Q: How does a small helical protein grip a surface where charged side chains sit right beside greasy ones? That is the problem posed by this site on a DUF1059 domain-containing protein from Hyphomicrobiales, and the binder is an 83-residue minibinder.

The target sequence is: MREEKRMYELDCAGVIPGCARVIRADTESEVFSRAVMQARRMGYDRLPAAMLDRFRENMTEVSERSIQAAG

The starting binder is: SERAELKRALDLAFKLYLAFKDSTSPTGAEQIRRKLEEFARGARGRARAFFEEHARRVRGKNLSDALNILADLQERLNQAIEQ

Computed backbone of the complex, before any changes:
């Protein structure tokens, strides 16, 4: 079933200062860990609690259908 | 496979973070440390080493520091999975 694949997405804009990337992966844990990695690349040695909360709060579940509606 | 073990460990670490992120327990960090040691005993290879290492880092820390150490653990696991 081509439209049943579930994915998780985090738009970095407004979550990680200076980051405009959209992180997308099959699992919440993968999106979260990649967000941590991205924040490290932006220079955060210690991640503020508010930033970690925003990763979780702004993570959305998407289907492959909703992602590919235009394509 | 070792990649599957690392992905399982990543999921365990993430779920542990979720379980404690809003905790008001004064022993929350120590509970995280104990869970990491428990995860280590059920793991092998690099996953076990990562759990043991981060359990040691949590010792004596407050909850905020422990949650950051859990974030570090997840980054390390993800880097290992990507190899």
């Amino acid at each position: 079933m081509r439209e049943e694949k579930r994915m998780y997405e985090l738009d970095c804009a407004g979550v990680i200062p200076g980051c405009a990337r959209v992180i997308r992966a099959d699992t919440e844990s993968e999106v979260f860990s990649r967000a941590v990695m991205q924040a490290r690349r932006m220079g955060y040695d210690r991640l503020p609690a508010a930033m970690l909360d925003r990763f979780r709060e702004n993570m959305t579940e998407v289907s492959e259908r909703s992602i590919q509606a235009a394509g | 496979s070792e990649r599957a073990e690392l992905k399982r460990a990543l999921d365990l670490a993430f779920k542990l973070y979720l379980a404690f992120k809003d905790s008001t327990s004064p022993t929350g960090a120590e509970q995280i440390r104990r869970k990491l040691e428990e995860f280590a005993r059920g793991a092998r290879g690099r996953a076990r080493a990562f759990f043991e290492e981060h359990a040691r880092r949590v010792r004596g820390k407050n909850l905020s520091d422990a949650l950051n150490i859990l974030a570090d653990l997840q980054e390390r696991l993800n880097q290992a999975i990507e190899q």

A: It has to cover the nonpolar groups while leaving charges with either a partner or access to water. All structures and effects on binding here are computed rather than measured. Each mutant is compared with the parent, the best design so far, and a change is carried forward only if it improves on that parent.

Q: What happens with D to E at position 65, in the binder's fourth helix?

A: It is predicted to weaken binding. D65 forms a salt bridge with target R46, whereas the mutant cannot be placed reliably on the target. Glutamate keeps the charge and adds a methylene, so side-chain length seems to matter here.

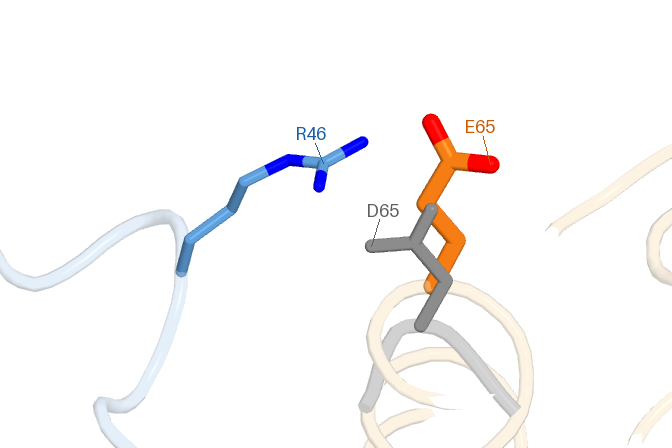
D to E at position 65 beside target R46, with the old side chain gray, the new one orange and the target blue. Dashes in these pictures mark polar contacts in a single prediction; the text counts only contacts that most of the models share.

Q: And N to W at position 68, a turn along that helix?

A: Binding is predicted to weaken sharply. N68 lies against target R46 and hydrogen-bonds to the backbone of target L47. The mutant's arrangement is uncertain, but a large indole is unlikely to fit where a small amide reaches the main chain.

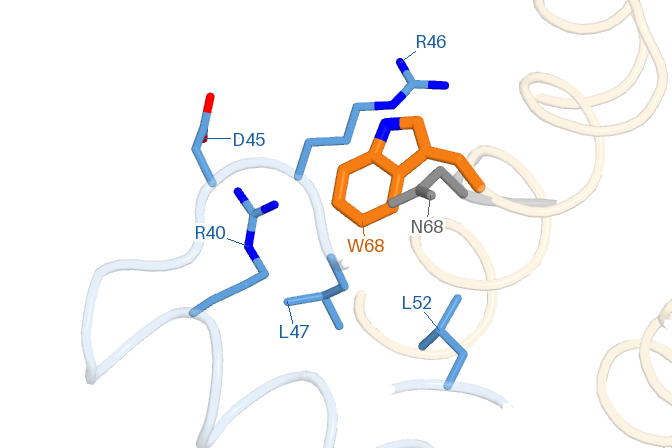
N to W at position 68, with target R40, D45, R46, L47 and L52.

Q: What does S to K at position 64 do?

A: The prediction is weaker binding. S64, also in the fourth helix, hydrogen-bonds to target R46. Lysine's contacts are unresolved, though it removes the hydroxyl and would bring a positive charge near the arginine.

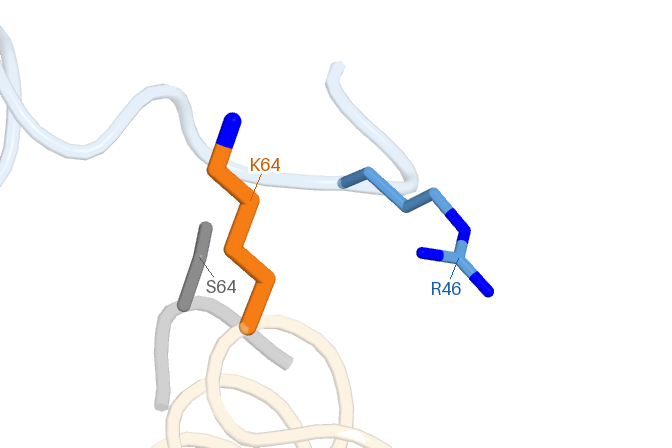
S to K at position 64, near target R46.

Q: How about Q to F at position 74, farther along the helix?

A: Predicted binding is essentially unchanged, so the parent keeps glutamine. Q74 rests against target F32, and phenylalanine touches both F32 and S33 of the target. The ring is accommodated, but the wider contact brings no evident gain.

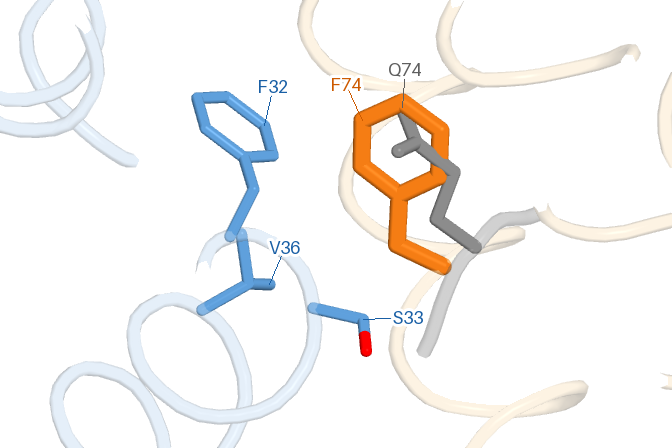
Q to F at position 74, with target F32, S33 and V36.

Q: What about A to Y at position 71?

A: This change is predicted to weaken binding. A71 sets its methyl group against target V36, and no dependable complex emerges with tyrosine. The fourth helix may run too close to the target here to admit a ring.

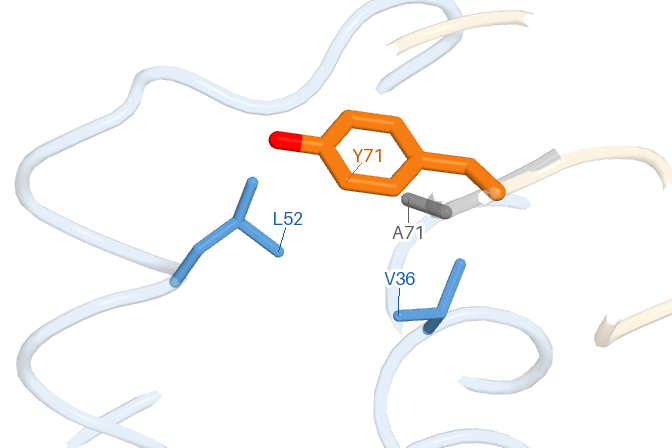
A to Y at position 71, with target V36 and L52.

Q: How does N to D at position 68 fare?

A: Weaker binding is predicted, and the mutant's placement is unclear. Aspartate is nearly the same shape as asparagine but lacks its amide hydrogen-bond donor. That could cost the link to the backbone of target L47, even though a negative charge near target R46 looks attractive.

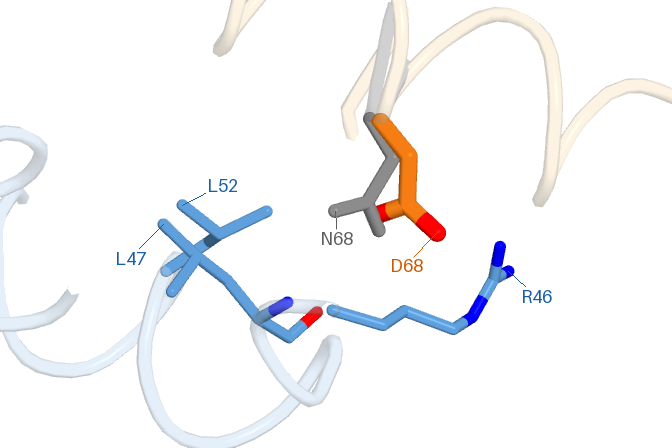
N to D at position 68, laid onto the parent's pose, with target R46, L47 and L52.

Q: And D to W at position 65?

A: Tryptophan is predicted to weaken binding. It cannot replace the salt bridge to target R46, and its own contacts are uncertain. Together with the glutamate mutant, this suggests a preference for a short acidic side chain.

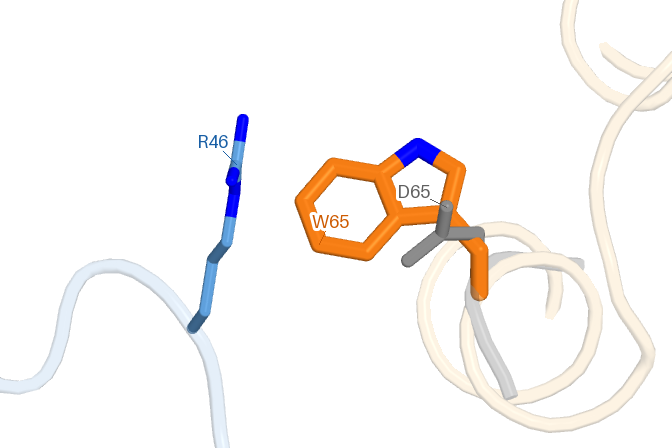
D to W at position 65, near target R46.

Q: In the binder's first helix, what comes of L to D at position 18?

A: Binding is expected to weaken. L18 leans on target R56, while the mutant has no well-defined position. An acid might seem a natural partner for arginine, but arginine also has a hydrocarbon stretch, which leucine may be better suited to cover.

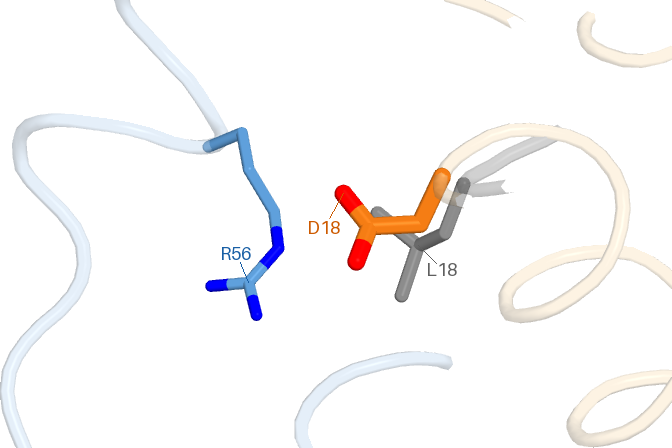
L to D at position 18, near target R56.

Q: What does N to S at position 68 give?

A: It is predicted to weaken binding, with no trustworthy structure to inspect. Serine is polar but shorter than asparagine, perhaps too short both to lie along target R46 and to reach the backbone of target L47.

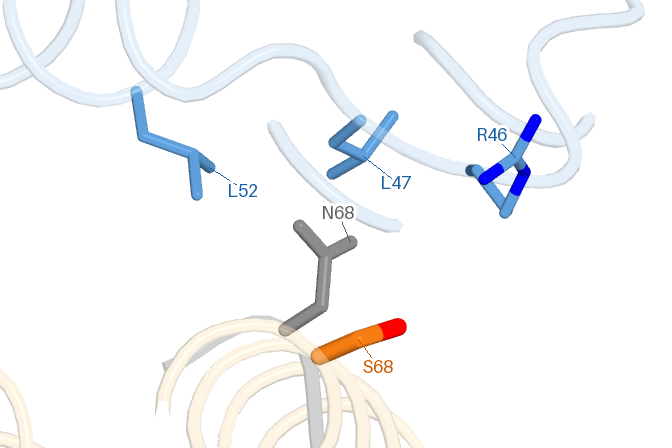
N to S at position 68, with target R46, L47 and L52.

Q: And D to E at position 72, in the fourth helix?

A: Modelled binding stays about level, and the parent retains aspartate. D72 makes a salt bridge with target R40, which glutamate only grazes. The contacts do not explain why losing that bridge costs so little.

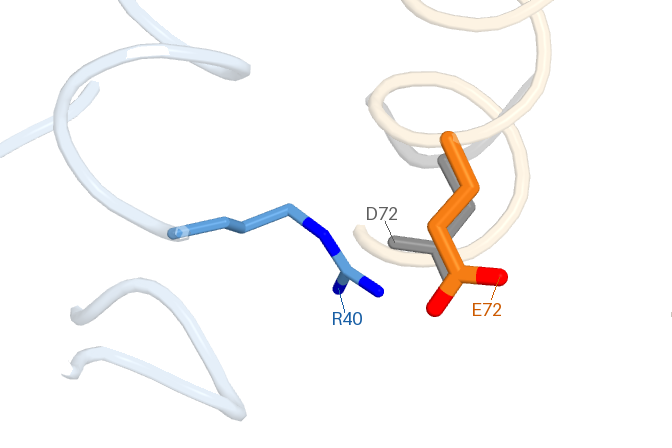
D to E at position 72, near target R40.

Q: What about N to F at position 78, toward the end of that helix?

A: The mutant is predicted to bind more weakly. N78 touches target S33 and M37, and where phenylalanine would settle is unclear. Methionine often suits an aromatic neighbor, but this partly polar spot may not accept a rigid, nonpolar ring.

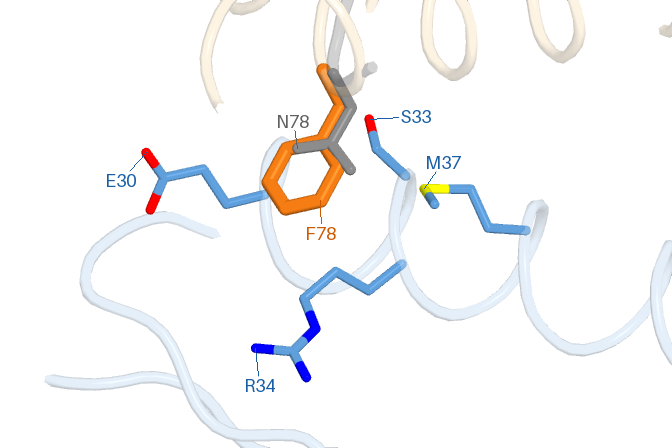
N to F at position 78, with target E30, S33, R34 and M37.

Q: How does S to Y at position 64 turn out?

A: Predicted binding weakens. Serine's hydrogen bond to target R46 has no reliable counterpart in the mutant, whose placement is uncertain. Tyrosine has a hydroxyl too, but far from the backbone, so both it and lysine may simply be too long.

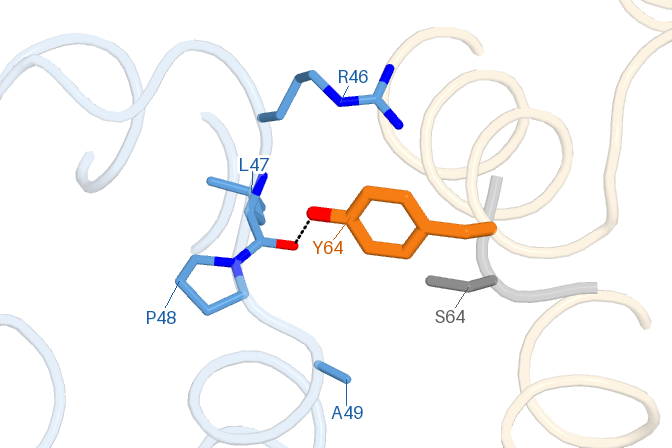
S to Y at position 64, with target R46, L47, P48 and A49.

Q: And L to F at position 10, in the first helix?

A: A large loss of binding is predicted. L10 nestles against target S29 and E30, and the mutant finds no convincing fit. Both side chains are hydrophobic, which points to the ring's size or shape as the likely difficulty.

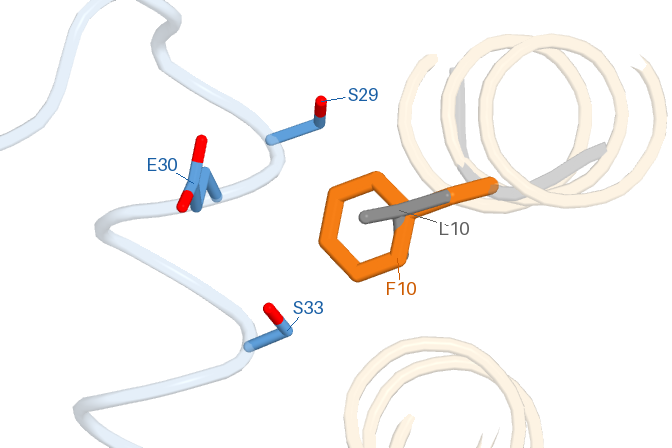
L to F at position 10, laid onto the parent's pose, with target S29, E30 and S33.

Q: What happens with N to I at position 68?

A: It is predicted to weaken binding greatly, leaving the complex poorly defined. Isoleucine's side chain cannot hydrogen-bond to the backbone of target L47. The hydrophobic replacements here fare worse than the small polar ones, consistent with a spot that needs a compact polar group, preferably an amide.

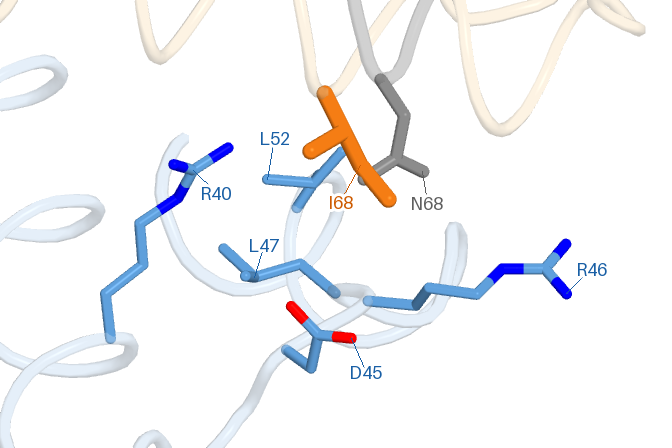
N to I at position 68, with target R40, D45, R46, L47 and L52.

Q: What is the effect of Q to R at position 74?

A: Much weaker binding is predicted. Glutamine's contact with target F32 gives way to an uncertain arrangement. Since phenylalanine is tolerated here, bulk alone is an unlikely cause, and arginine's charge or reach may be what suits this aromatic patch poorly.

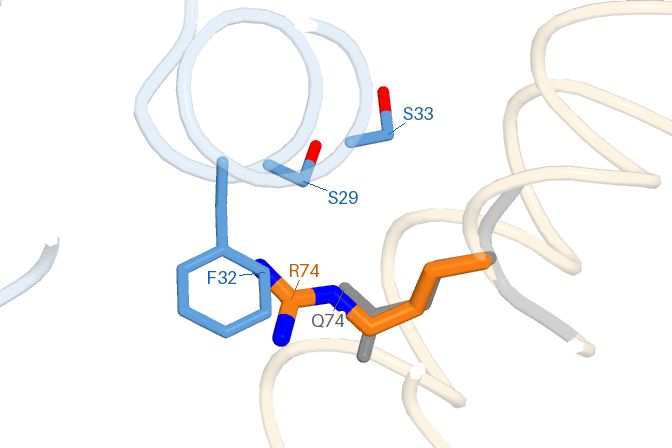
Q to R at position 74, laid onto the parent's pose, with target S29, F32 and S33.

Q: How about Q to A at position 79?

A: It makes no appreciable difference to predicted binding and is not kept. Q79 only brushes target M37, and alanine has no consistent contact with the target. This part of the fourth helix appears peripheral to the interface.

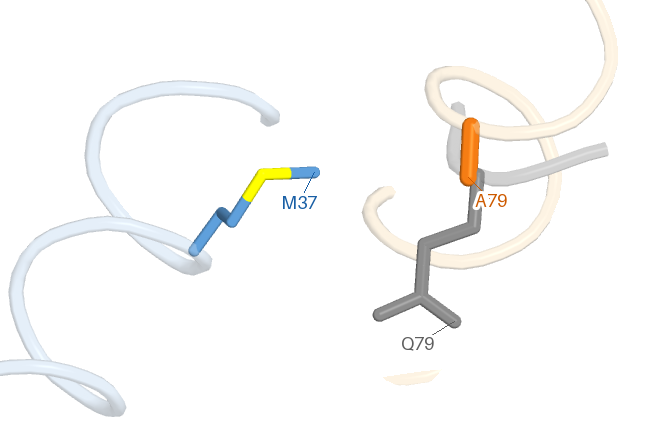
Q to A at position 79, near target M37.

Q: And E to A at position 75?

A: This is predicted to strengthen binding greatly, and the mutant becomes the parent. From the fourth helix, E75 touches target V36, M37 and R40 and forms a salt bridge with that arginine. Alanine keeps only the V36 contact, while elsewhere binder D11 gains a hydrogen bond to target S29. Holding a carboxylate against valine and methionine may cost more in lost hydration than the bridge repays, or the smaller residue may let the binder seat itself better.

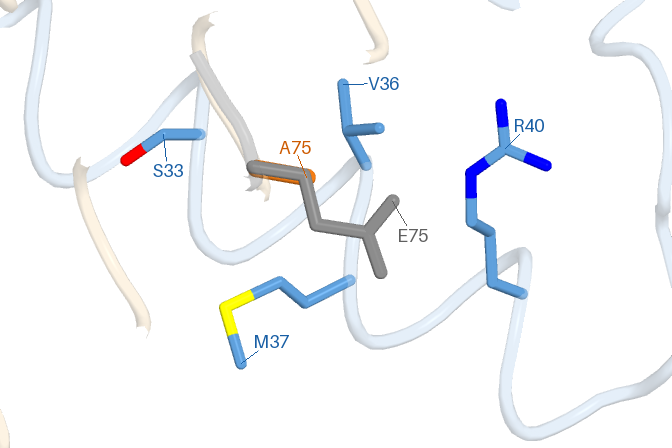
E to A at position 75, with target S33, V36, M37 and R40.

Q: What does N to Q at position 78 do?

A: Stronger binding is predicted, so the change joins A75 in the parent. With A75 present, N78 hydrogen-bonds to target S33 and touches target M37. Glutamine preserves both interactions and also reaches target E30 and R34. Its extra methylene seems to extend the contact while retaining the amide that phenylalanine lacks, although that mutant has a different parent.

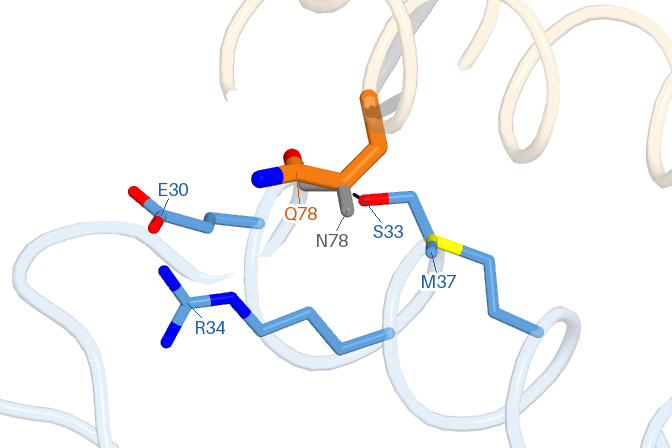
N to Q at position 78, with target E30, S33, R34 and M37.

Q: What about E to D at position 82, near the binder's C terminus?

A: The change is predicted to strengthen binding and is carried forward. Both glutamate and aspartate form a salt bridge with target R34, so the contacts alone do not account for the gain. The shorter side chain may give up less freedom of movement on pairing.

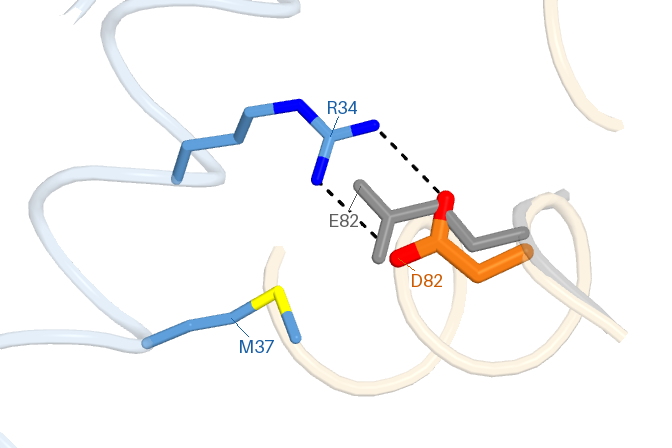
E to D at position 82, with target R34 and M37.

Q: Which design comes out best overall?

A: The one combining E to A at position 75, N to Q at position 78 and E to D at position 82. It is predicted to bind much more strongly than the starting binder, and its interface is modelled with confidence.

Its sequence is: SERAELKRALDLAFKLYLAFKDSTSPTGAEQIRRKLEEFARGARGRARAFFEEHARRVRGKNLSDALNILADLQARLQQAIDQ

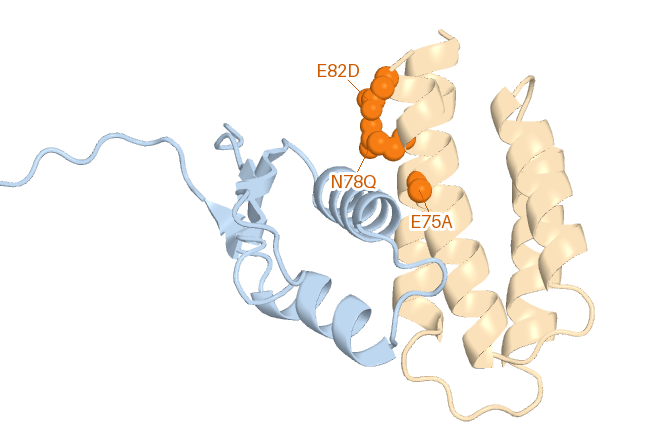
The whole final complex, with the target pale blue, the binder pale orange and the side chains that differ from the start as orange spheres.

Q: So what does this target want from a binder?

A: The predictions favor a close fit from the first and fourth helices, with compact polar groups meeting the target's arginines. In the first helix, binder L10, F14, Y17 and L18 cover a surface that includes target S29, F32, L52 and R56, and in the adjoining loop binder K21 pairs with target D53. Leucine is preferred to phenylalanine at 10 and to aspartate at 18, while positions 14, 17 and 21 are untested.

In the fourth helix, they favor serine at 64, aspartate at 65 and asparagine at 68 around target R46 and the L47 backbone. Alanines at 71 and 75 suit target V36, an uncharged residue at 74 suits target F32, glutamine at 78 hydrogen-bonds to target S33, and aspartate at 82 pairs with target R34. Position 72 accepts either acid, and 79 accepts alanine.

The predictions argue against large side chains at 64, 65, 68 and 71, any of the tested replacements for N68, arginine at 74, glutamate at 75 and phenylalanine at 78. A nearby opposite charge is not enough to justify a charged residue, because its length and its nonpolar neighbors appear to matter too.